A histidine set among leucine and valine side chains marks a largely helical face of the target, a PRD domain-containing protein from Thermoanaerobacteraceae.

Target sequence: MNNTNVSLNTVIEEICKKEVVTEYEKNQLGELLKAIELKGGEKGFSFTSNRLILIGHHLLAFIRRIQNDSKLPPIESDLWKEISLSSKELSTEILQQYVQKQHKKLDSVEIFLLAVHFDVSKLE

Starting minibinder, 73 residues: MDEEEIFEAWGDRRKRLYKALLRYYDRLMESAGNGENGEEIKKTIKIEMKMEKSLFLYYLRLKIIFRLRKRRQ

All structures and binding changes described here are computed predictions, not experimental observations. Each candidate makes one or more swaps in the parent sequence, the best binder so far, and replaces it only if it fares better.

## Candidate 1

Leu21→Tyr puts a larger, aromatic side chain in the binder's first helix. The starting design has no reliable placement on the target, so the leucine's partners are unknown. The change is predicted to hurt binding. The variant cannot be placed reliably either, which leaves the loss unexplained, and leucine stays.

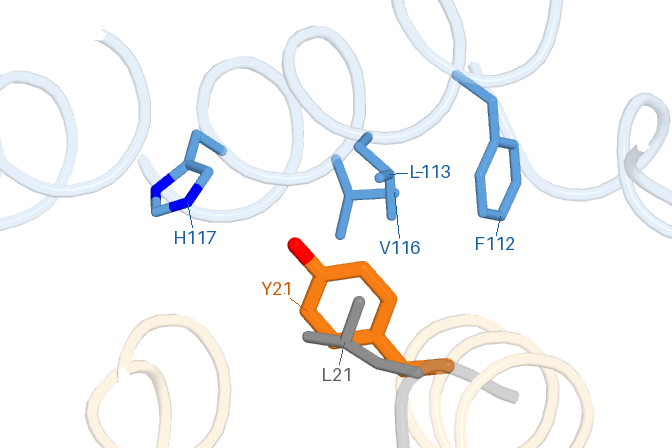
Leu21→Tyr, with the old side chain in gray, the new one in orange, and target Phe112, Leu113, Val116 and His117 in blue. Throughout, dashed lines are the polar contacts of just the one model drawn; the text follows the consensus of the predictions, so the two can differ.

## Candidate 2

Arg13→Leu + Ile47→Phe + Glu48→Lys alters both binder helices at positions with no assignable contacts. Predicted binding deteriorates versus the parent sequence. The pose remains uncertain and no single swap can be blamed, so all three are dropped.

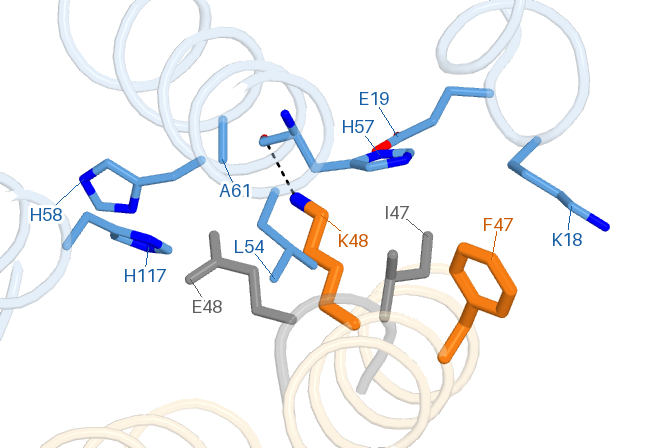
Ile47→Phe + Glu48→Lys, with target Lys18, Glu19, Leu54, His57 and His58.

## Candidate 3

Tyr24→Lys replaces a first-helix ring, its partners unknown, with a flexible, positive side chain. Relative to the parent sequence, it weakens the modelled association. No dependable pose emerges to show why, and tyrosine is retained.

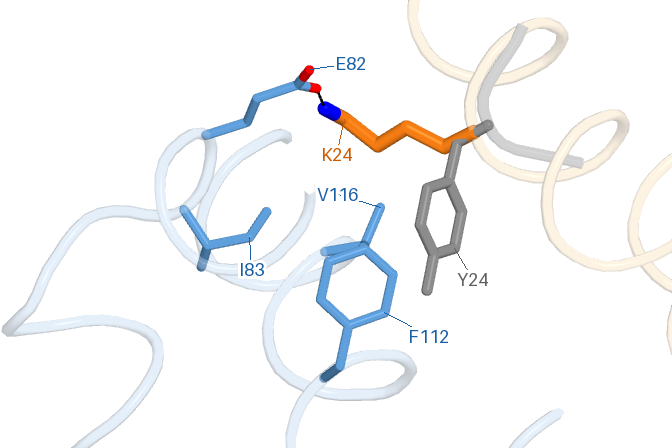
Tyr24→Lys, with the old binder laid onto the new pose beside target Glu82, Ile83, Phe112 and Val116.

## Candidate 4

Arg13→Lys + Leu17→Phe preserves charge at one first-helix position and hydrophobic character at another, neither with defined contacts. The pair is predicted to be roughly neutral for binding. Placement is still unresolved, and the starting design remains the parent sequence.

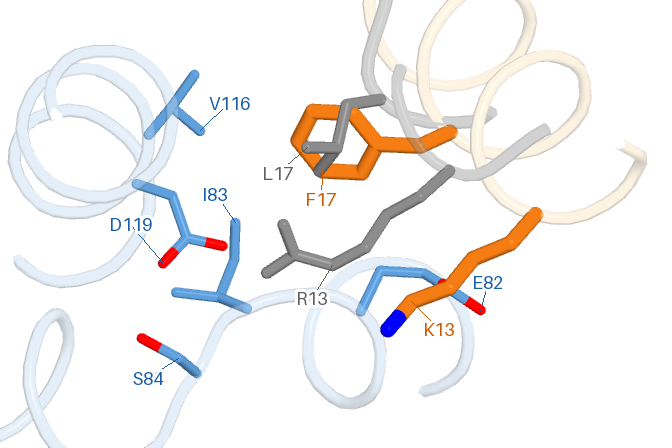
Arg13→Lys + Leu17→Phe, with target Glu82, Ile83, Ser84, Val116 and Asp119.

## Candidate 5

Arg27→Lys + Ser54→Arg shortens a basic side chain in the first helix and adds one to the second. Neither old residue has known partners. Computed binding improves over the parent sequence, and both swaps are carried forward.

The binder now takes a credible pose, with its Lys27 against target Ile75, plausibly through the lysine's hydrocarbon stem. Binder Arg54 lies near target Lys18, a pairing of like charges that offers no obvious benefit. Neither swap can be credited alone.

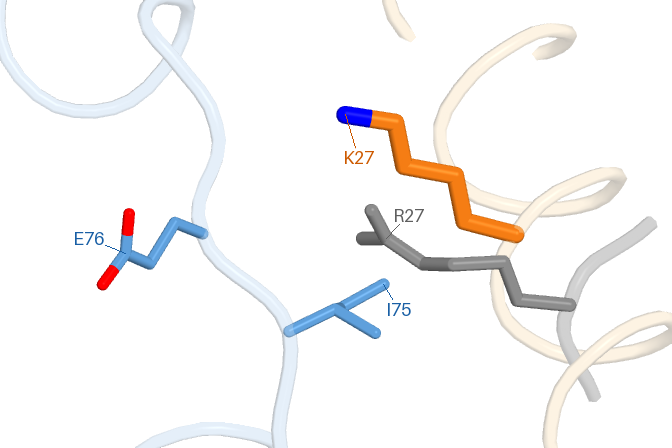
Arg27→Lys, with target Ile75 and Glu76.

## Candidate 6

Glu48→Lys reverses the charge of a second-helix residue that rests against target Leu54 and His58 and hydrogen-bonds to that histidine. Relative to the parent sequence, the predicted association is far weaker, and the swap is discarded. The binder loses its defined pose. A carboxylate can accept a hydrogen bond from histidine whereas charged lysine cannot, so the swap probably removes an anchor.

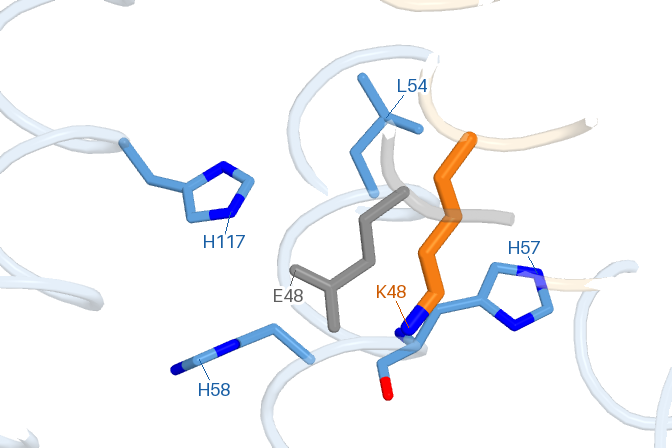
Glu48→Lys, with target Leu54, His57, His58 and His117.

## Candidate 7

Leu28→Tyr + Tyr59→Phe enlarges a first-helix residue nestled against target loop residues Leu72, Pro73 and Ile75, and removes the hydroxyl from a second-helix ring touching target Glu124. The change is predicted to hurt binding severely and is not kept. No trustworthy pose remains. Tyrosine may be too bulky beside the loop, although the lost hydroxyl could also matter.

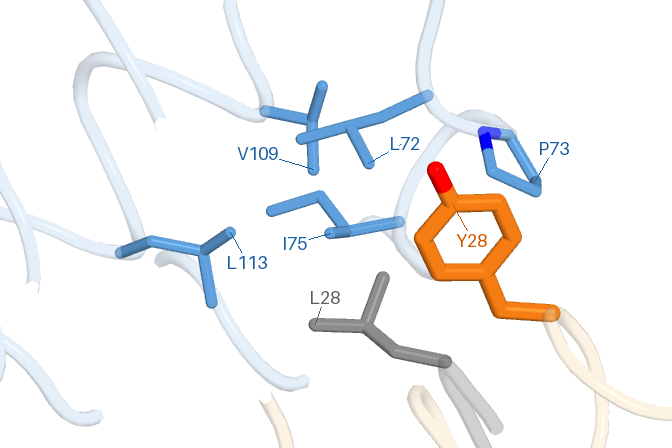
Leu28→Tyr, with target Leu72, Pro73, Ile75, Val109 and Leu113.

## Candidate 8

Met51→Gln puts a polar amide in the second helix, where methionine lies across target Ile53, Leu54 and His57. Modelled binding deteriorates versus the parent sequence, so methionine stays.

Glutamine reaches only target Leu54, and the pose shifts. Binder Arg16 meets target Glu82, but binder Leu28 leaves target Ile75 and binder Glu48 leaves target Leu54. Since the two side chains are similar in length, the likely cause is polarity on a patch suited to hydrophobic packing.

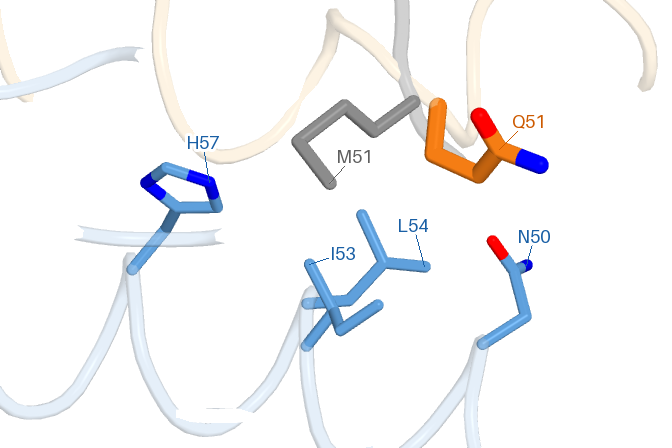
Met51→Gln, with target Asn50, Ile53, Leu54 and His57.

## Candidate 9

In Ser31→Glu + Ile41→Leu + Glu48→Leu, the outgoing serine touches target Pro73, the isoleucine target Leu72, and the glutamate target Leu54 and His58. Relative to the parent sequence, the trio greatly weakens the computed association and is dropped. The variant has no settled placement. Leucine cannot hydrogen-bond to target His58, which fits the explanation for candidate 6, but the other swaps may contribute.

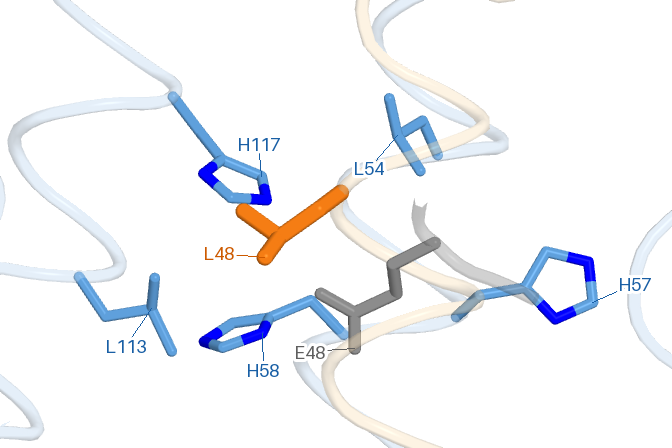
Glu48→Leu, with the variant laid onto the earlier design's pose beside target Leu54, His57, His58 and His117.

## Candidate 10

Lys27→Leu substitutes a branched, uncharged side chain for the lysine leaning on target Ile75. The change is expected to hurt binding, and lysine is retained. The pose becomes uncertain, so contacts cannot explain the loss. Evidently a hydrophobic neighbour is not enough to make leucine preferable here.

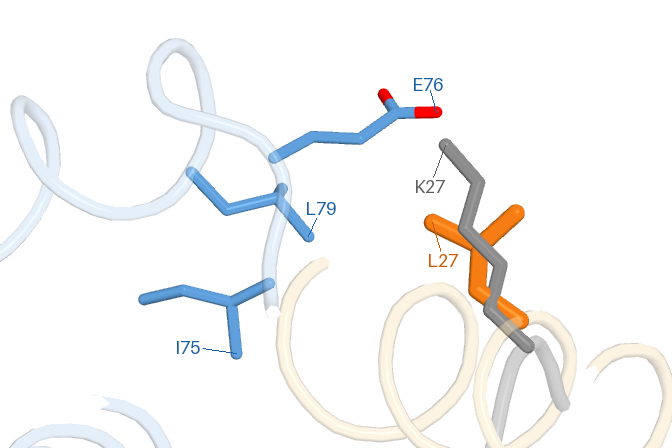
Lys27→Leu, with target Ile75, Glu76 and Leu79.

## Candidate 11

Tyr25→Met removes a first-helix ring that presses on target Leu113 and hydrogen-bonds to target His117. Predicted binding declines versus the parent sequence, and tyrosine stays.

Methionine only grazes target Leu113, and the hydrogen bond is gone. Elsewhere, binder Arg23 gains a salt bridge to target Glu76, while binder Leu28, Glu48 and Met51 each lose some packing. Tyrosine probably suits this spot by offering both a broad surface and a polar tip.

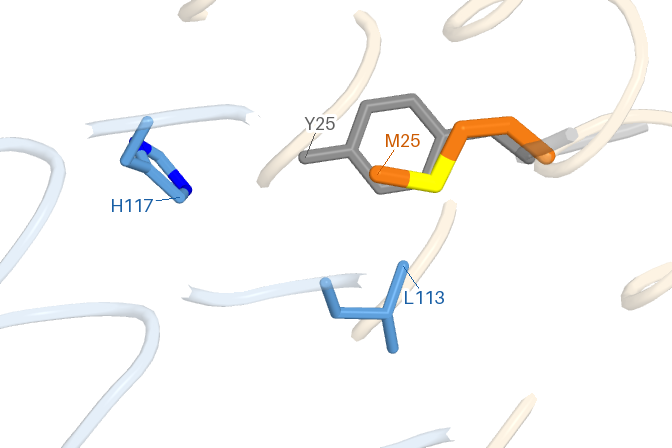
Tyr25→Met, with target Leu113 and His117.

## Candidate 12

Trp10→Lys replaces a bulky first-helix residue that has no consistent contact with the target. Relative to the parent sequence, it strengthens the predicted association and is carried forward.

Binder Lys10 and Arg13 now both lie against target Leu123, and binder Arg14 reaches target Val120 while nearing the like-charged target Arg51. Binder Leu28, Ser31 and Ile41 give up contacts with the target loop. The gain may come from better seating of the early part of the first helix.

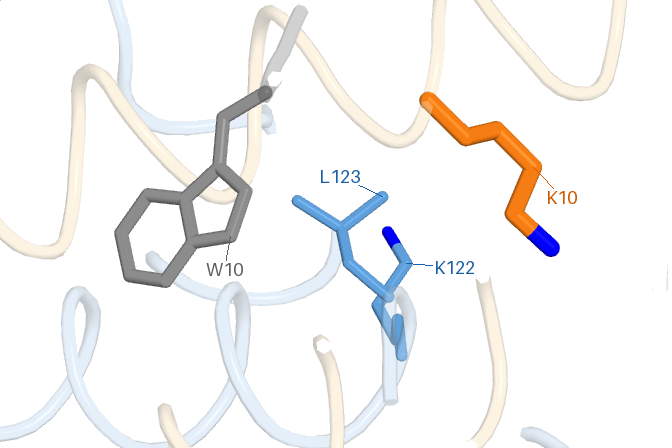
Trp10→Lys, with the old binder laid onto the new pose beside target Lys122 and Leu123.

## Candidate 13

Arg14→Ile removes a first-helix arginine that touches target Val120 and Leu123, forms a salt bridge with target Glu124 and sits near target Arg51. The change is predicted to hurt binding badly and is rejected. The binder can no longer be placed with confidence. Losing the salt bridge probably costs more than any relief from like-charge repulsion provides.

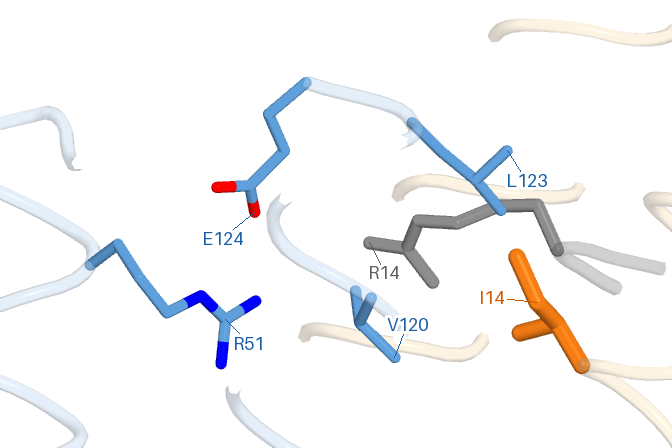
Arg14→Ile, with target Arg51, Val120, Leu123 and Glu124.

## Candidate 14

Arg14→Trp exchanges the same arginine, with its packing and salt bridge, for a large aromatic group. Computed binding deteriorates sharply versus the parent sequence, which stands.

Tryptophan still covers target Val120 and Leu123 but cannot pair with target Glu124, and binder Thr44 and Ile47 lose touch with target Glu19. Because the local packing survives, the result suggests that this position needs its charge.

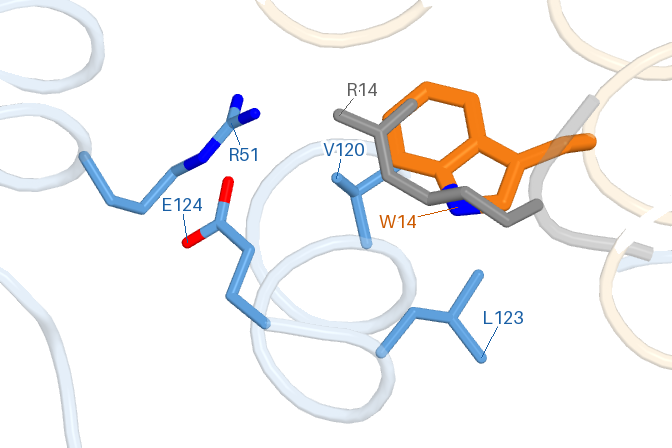
Arg14→Trp, with target Arg51, Val120, Leu123 and Glu124.

## Candidate 15

Leu21→Pro changes a residue in the middle of the first helix that sits against target Val116. Relative to the parent sequence, it greatly weakens the modelled association, and leucine stays.

Proline touches target Val116 and Val120, but the pose moves. Binder Lys10 leaves target Leu123, and binder Arg13 loses its salt bridge to target Asp119 and its hydrogen bond to the backbone of target Glu82. Lacking a backbone amide hydrogen, proline probably distorts the helix that aligns these residues.

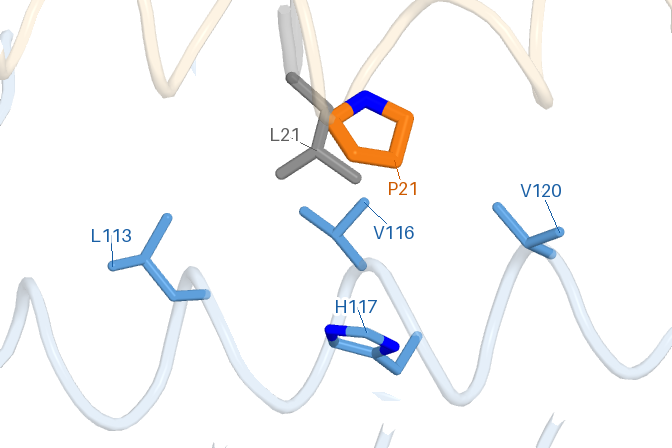
Leu21→Pro, with target Leu113, Val116, His117 and Val120.

## Candidate 16

Arg14→Lys places a smaller positive group where arginine meets target Val120, Leu123 and Glu124. The change is predicted to help binding and joins the parent sequence.

Lysine keeps the salt bridge to target Glu124 and the contact with target Leu123, remains near target Arg51, and releases target Val120. Farther along, binder Tyr24 moves its hydrogen bond from the backbone of target Pro73 to that of Ile75 and gains contact with target Ser77 and Phe112. Retained charge probably separates lysine from isoleucine and tryptophan, while its advantage over arginine may reflect this repacking.

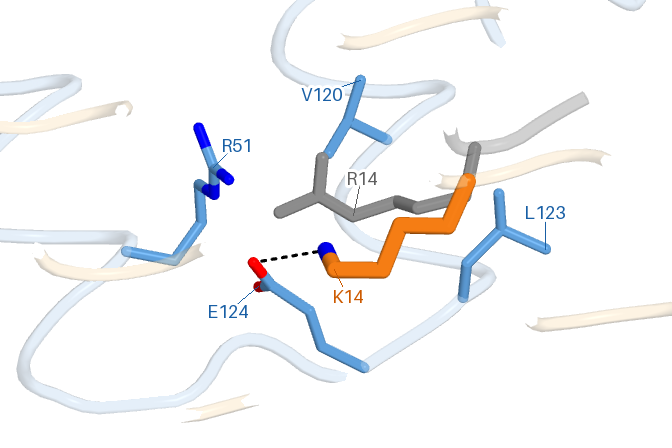
Arg14→Lys, with target Arg51, Val120, Leu123 and Glu124.

## Candidate 17

Tyr18→Phe + Tyr58→Met + Leu62→Glu changes one first-helix and two second-helix residues, none in persistent contact with the target. Predicted binding improves over the parent sequence, and all three are kept.

Binder Met58 just brushes target Asn50, while binder Phe18 and Glu62 find no regular partner. These contacts do not explain the gain. An effect on the binder's own fold is possible, but no swap is isolated.

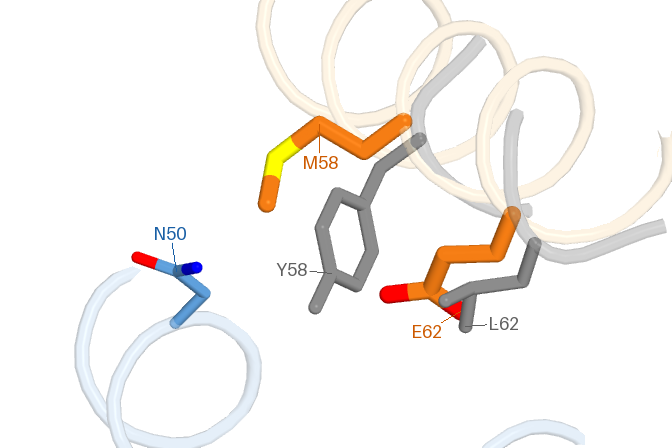
Tyr58→Met + Leu62→Glu, with target Asn50.

## Candidate 18

Met51→Gln recurs in the updated parent sequence, where methionine still spans target Ile53, Leu54 and His57. Relative to that sequence, the computed association is much weaker, and the swap is dropped.

Glutamine again holds only target Leu54. Binder Ala20 loses target Leu79, and the hydrogen bond from binder Tyr24 reverts from the backbone of target Ile75 to that of Pro73. A loss in two backgrounds supports the inference that this patch prefers a nonpolar side chain.

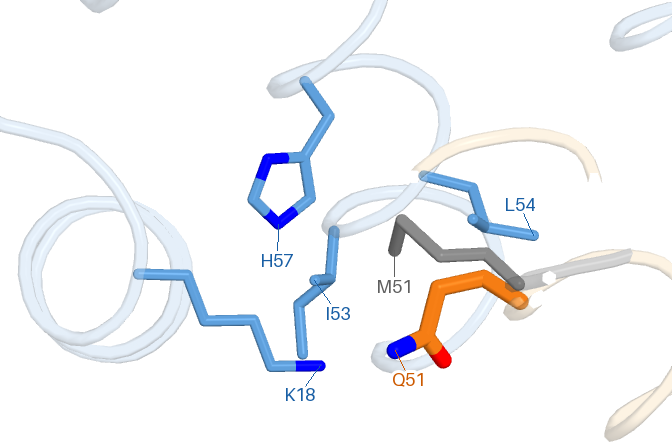
Met51→Gln, with target Lys18, Ile53, Leu54 and His57.

## The resulting design

The best design is candidate 17, which carries Trp10→Lys + Arg14→Lys + Tyr18→Phe + Arg27→Lys + Ser54→Arg + Tyr58→Met + Leu62→Glu. It is predicted to bind far better than the starting design, and its interface is modelled with confidence.

Final sequence: MDEEEIFEAKGDRKKRLFKALLRYYDKLMESAGNGENGEEIKKTIKIEMKMEKRLFLMYLREKIIFRLRKRRQ

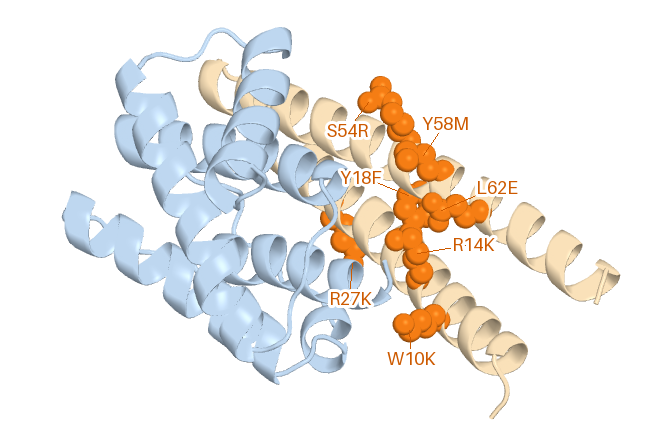
The whole final complex, with the target in pale blue, the binder in pale orange, and side chains that differ from the start as orange spheres.

On the binder's first helix, the predictions favor long, positive side chains near target Leu123 and its acidic neighbours. Lysine is preferred to tryptophan at position 10 and is the best residue tried at 14, where it pairs with target Glu124. Binder Arg13 and Arg16 form salt bridges to target Asp119 and Glu82, respectively, though neither is tested alone. Further along, the favored binder residues are Leu21 against target Val116, Tyr24 between the target loop and Phe112, and Lys27 and probably Leu28 against target Ile75. Tyrosine also outperforms methionine at 25, although its earlier contacts are not among those of the final interface.

On the second helix, the predictions favor glutamate at 48 to hydrogen-bond with target His58, and methionine at 51 to cover target Ile53, Leu54 and His57. Binder Glu52, never varied, adds a salt bridge to target Arg51 and a hydrogen bond to target His117. The predictions argue against uncharged hydrophobic residues at binder positions 14 and 27, proline in the middle of the first helix, charge reversal at 48 and a polar amide at 51.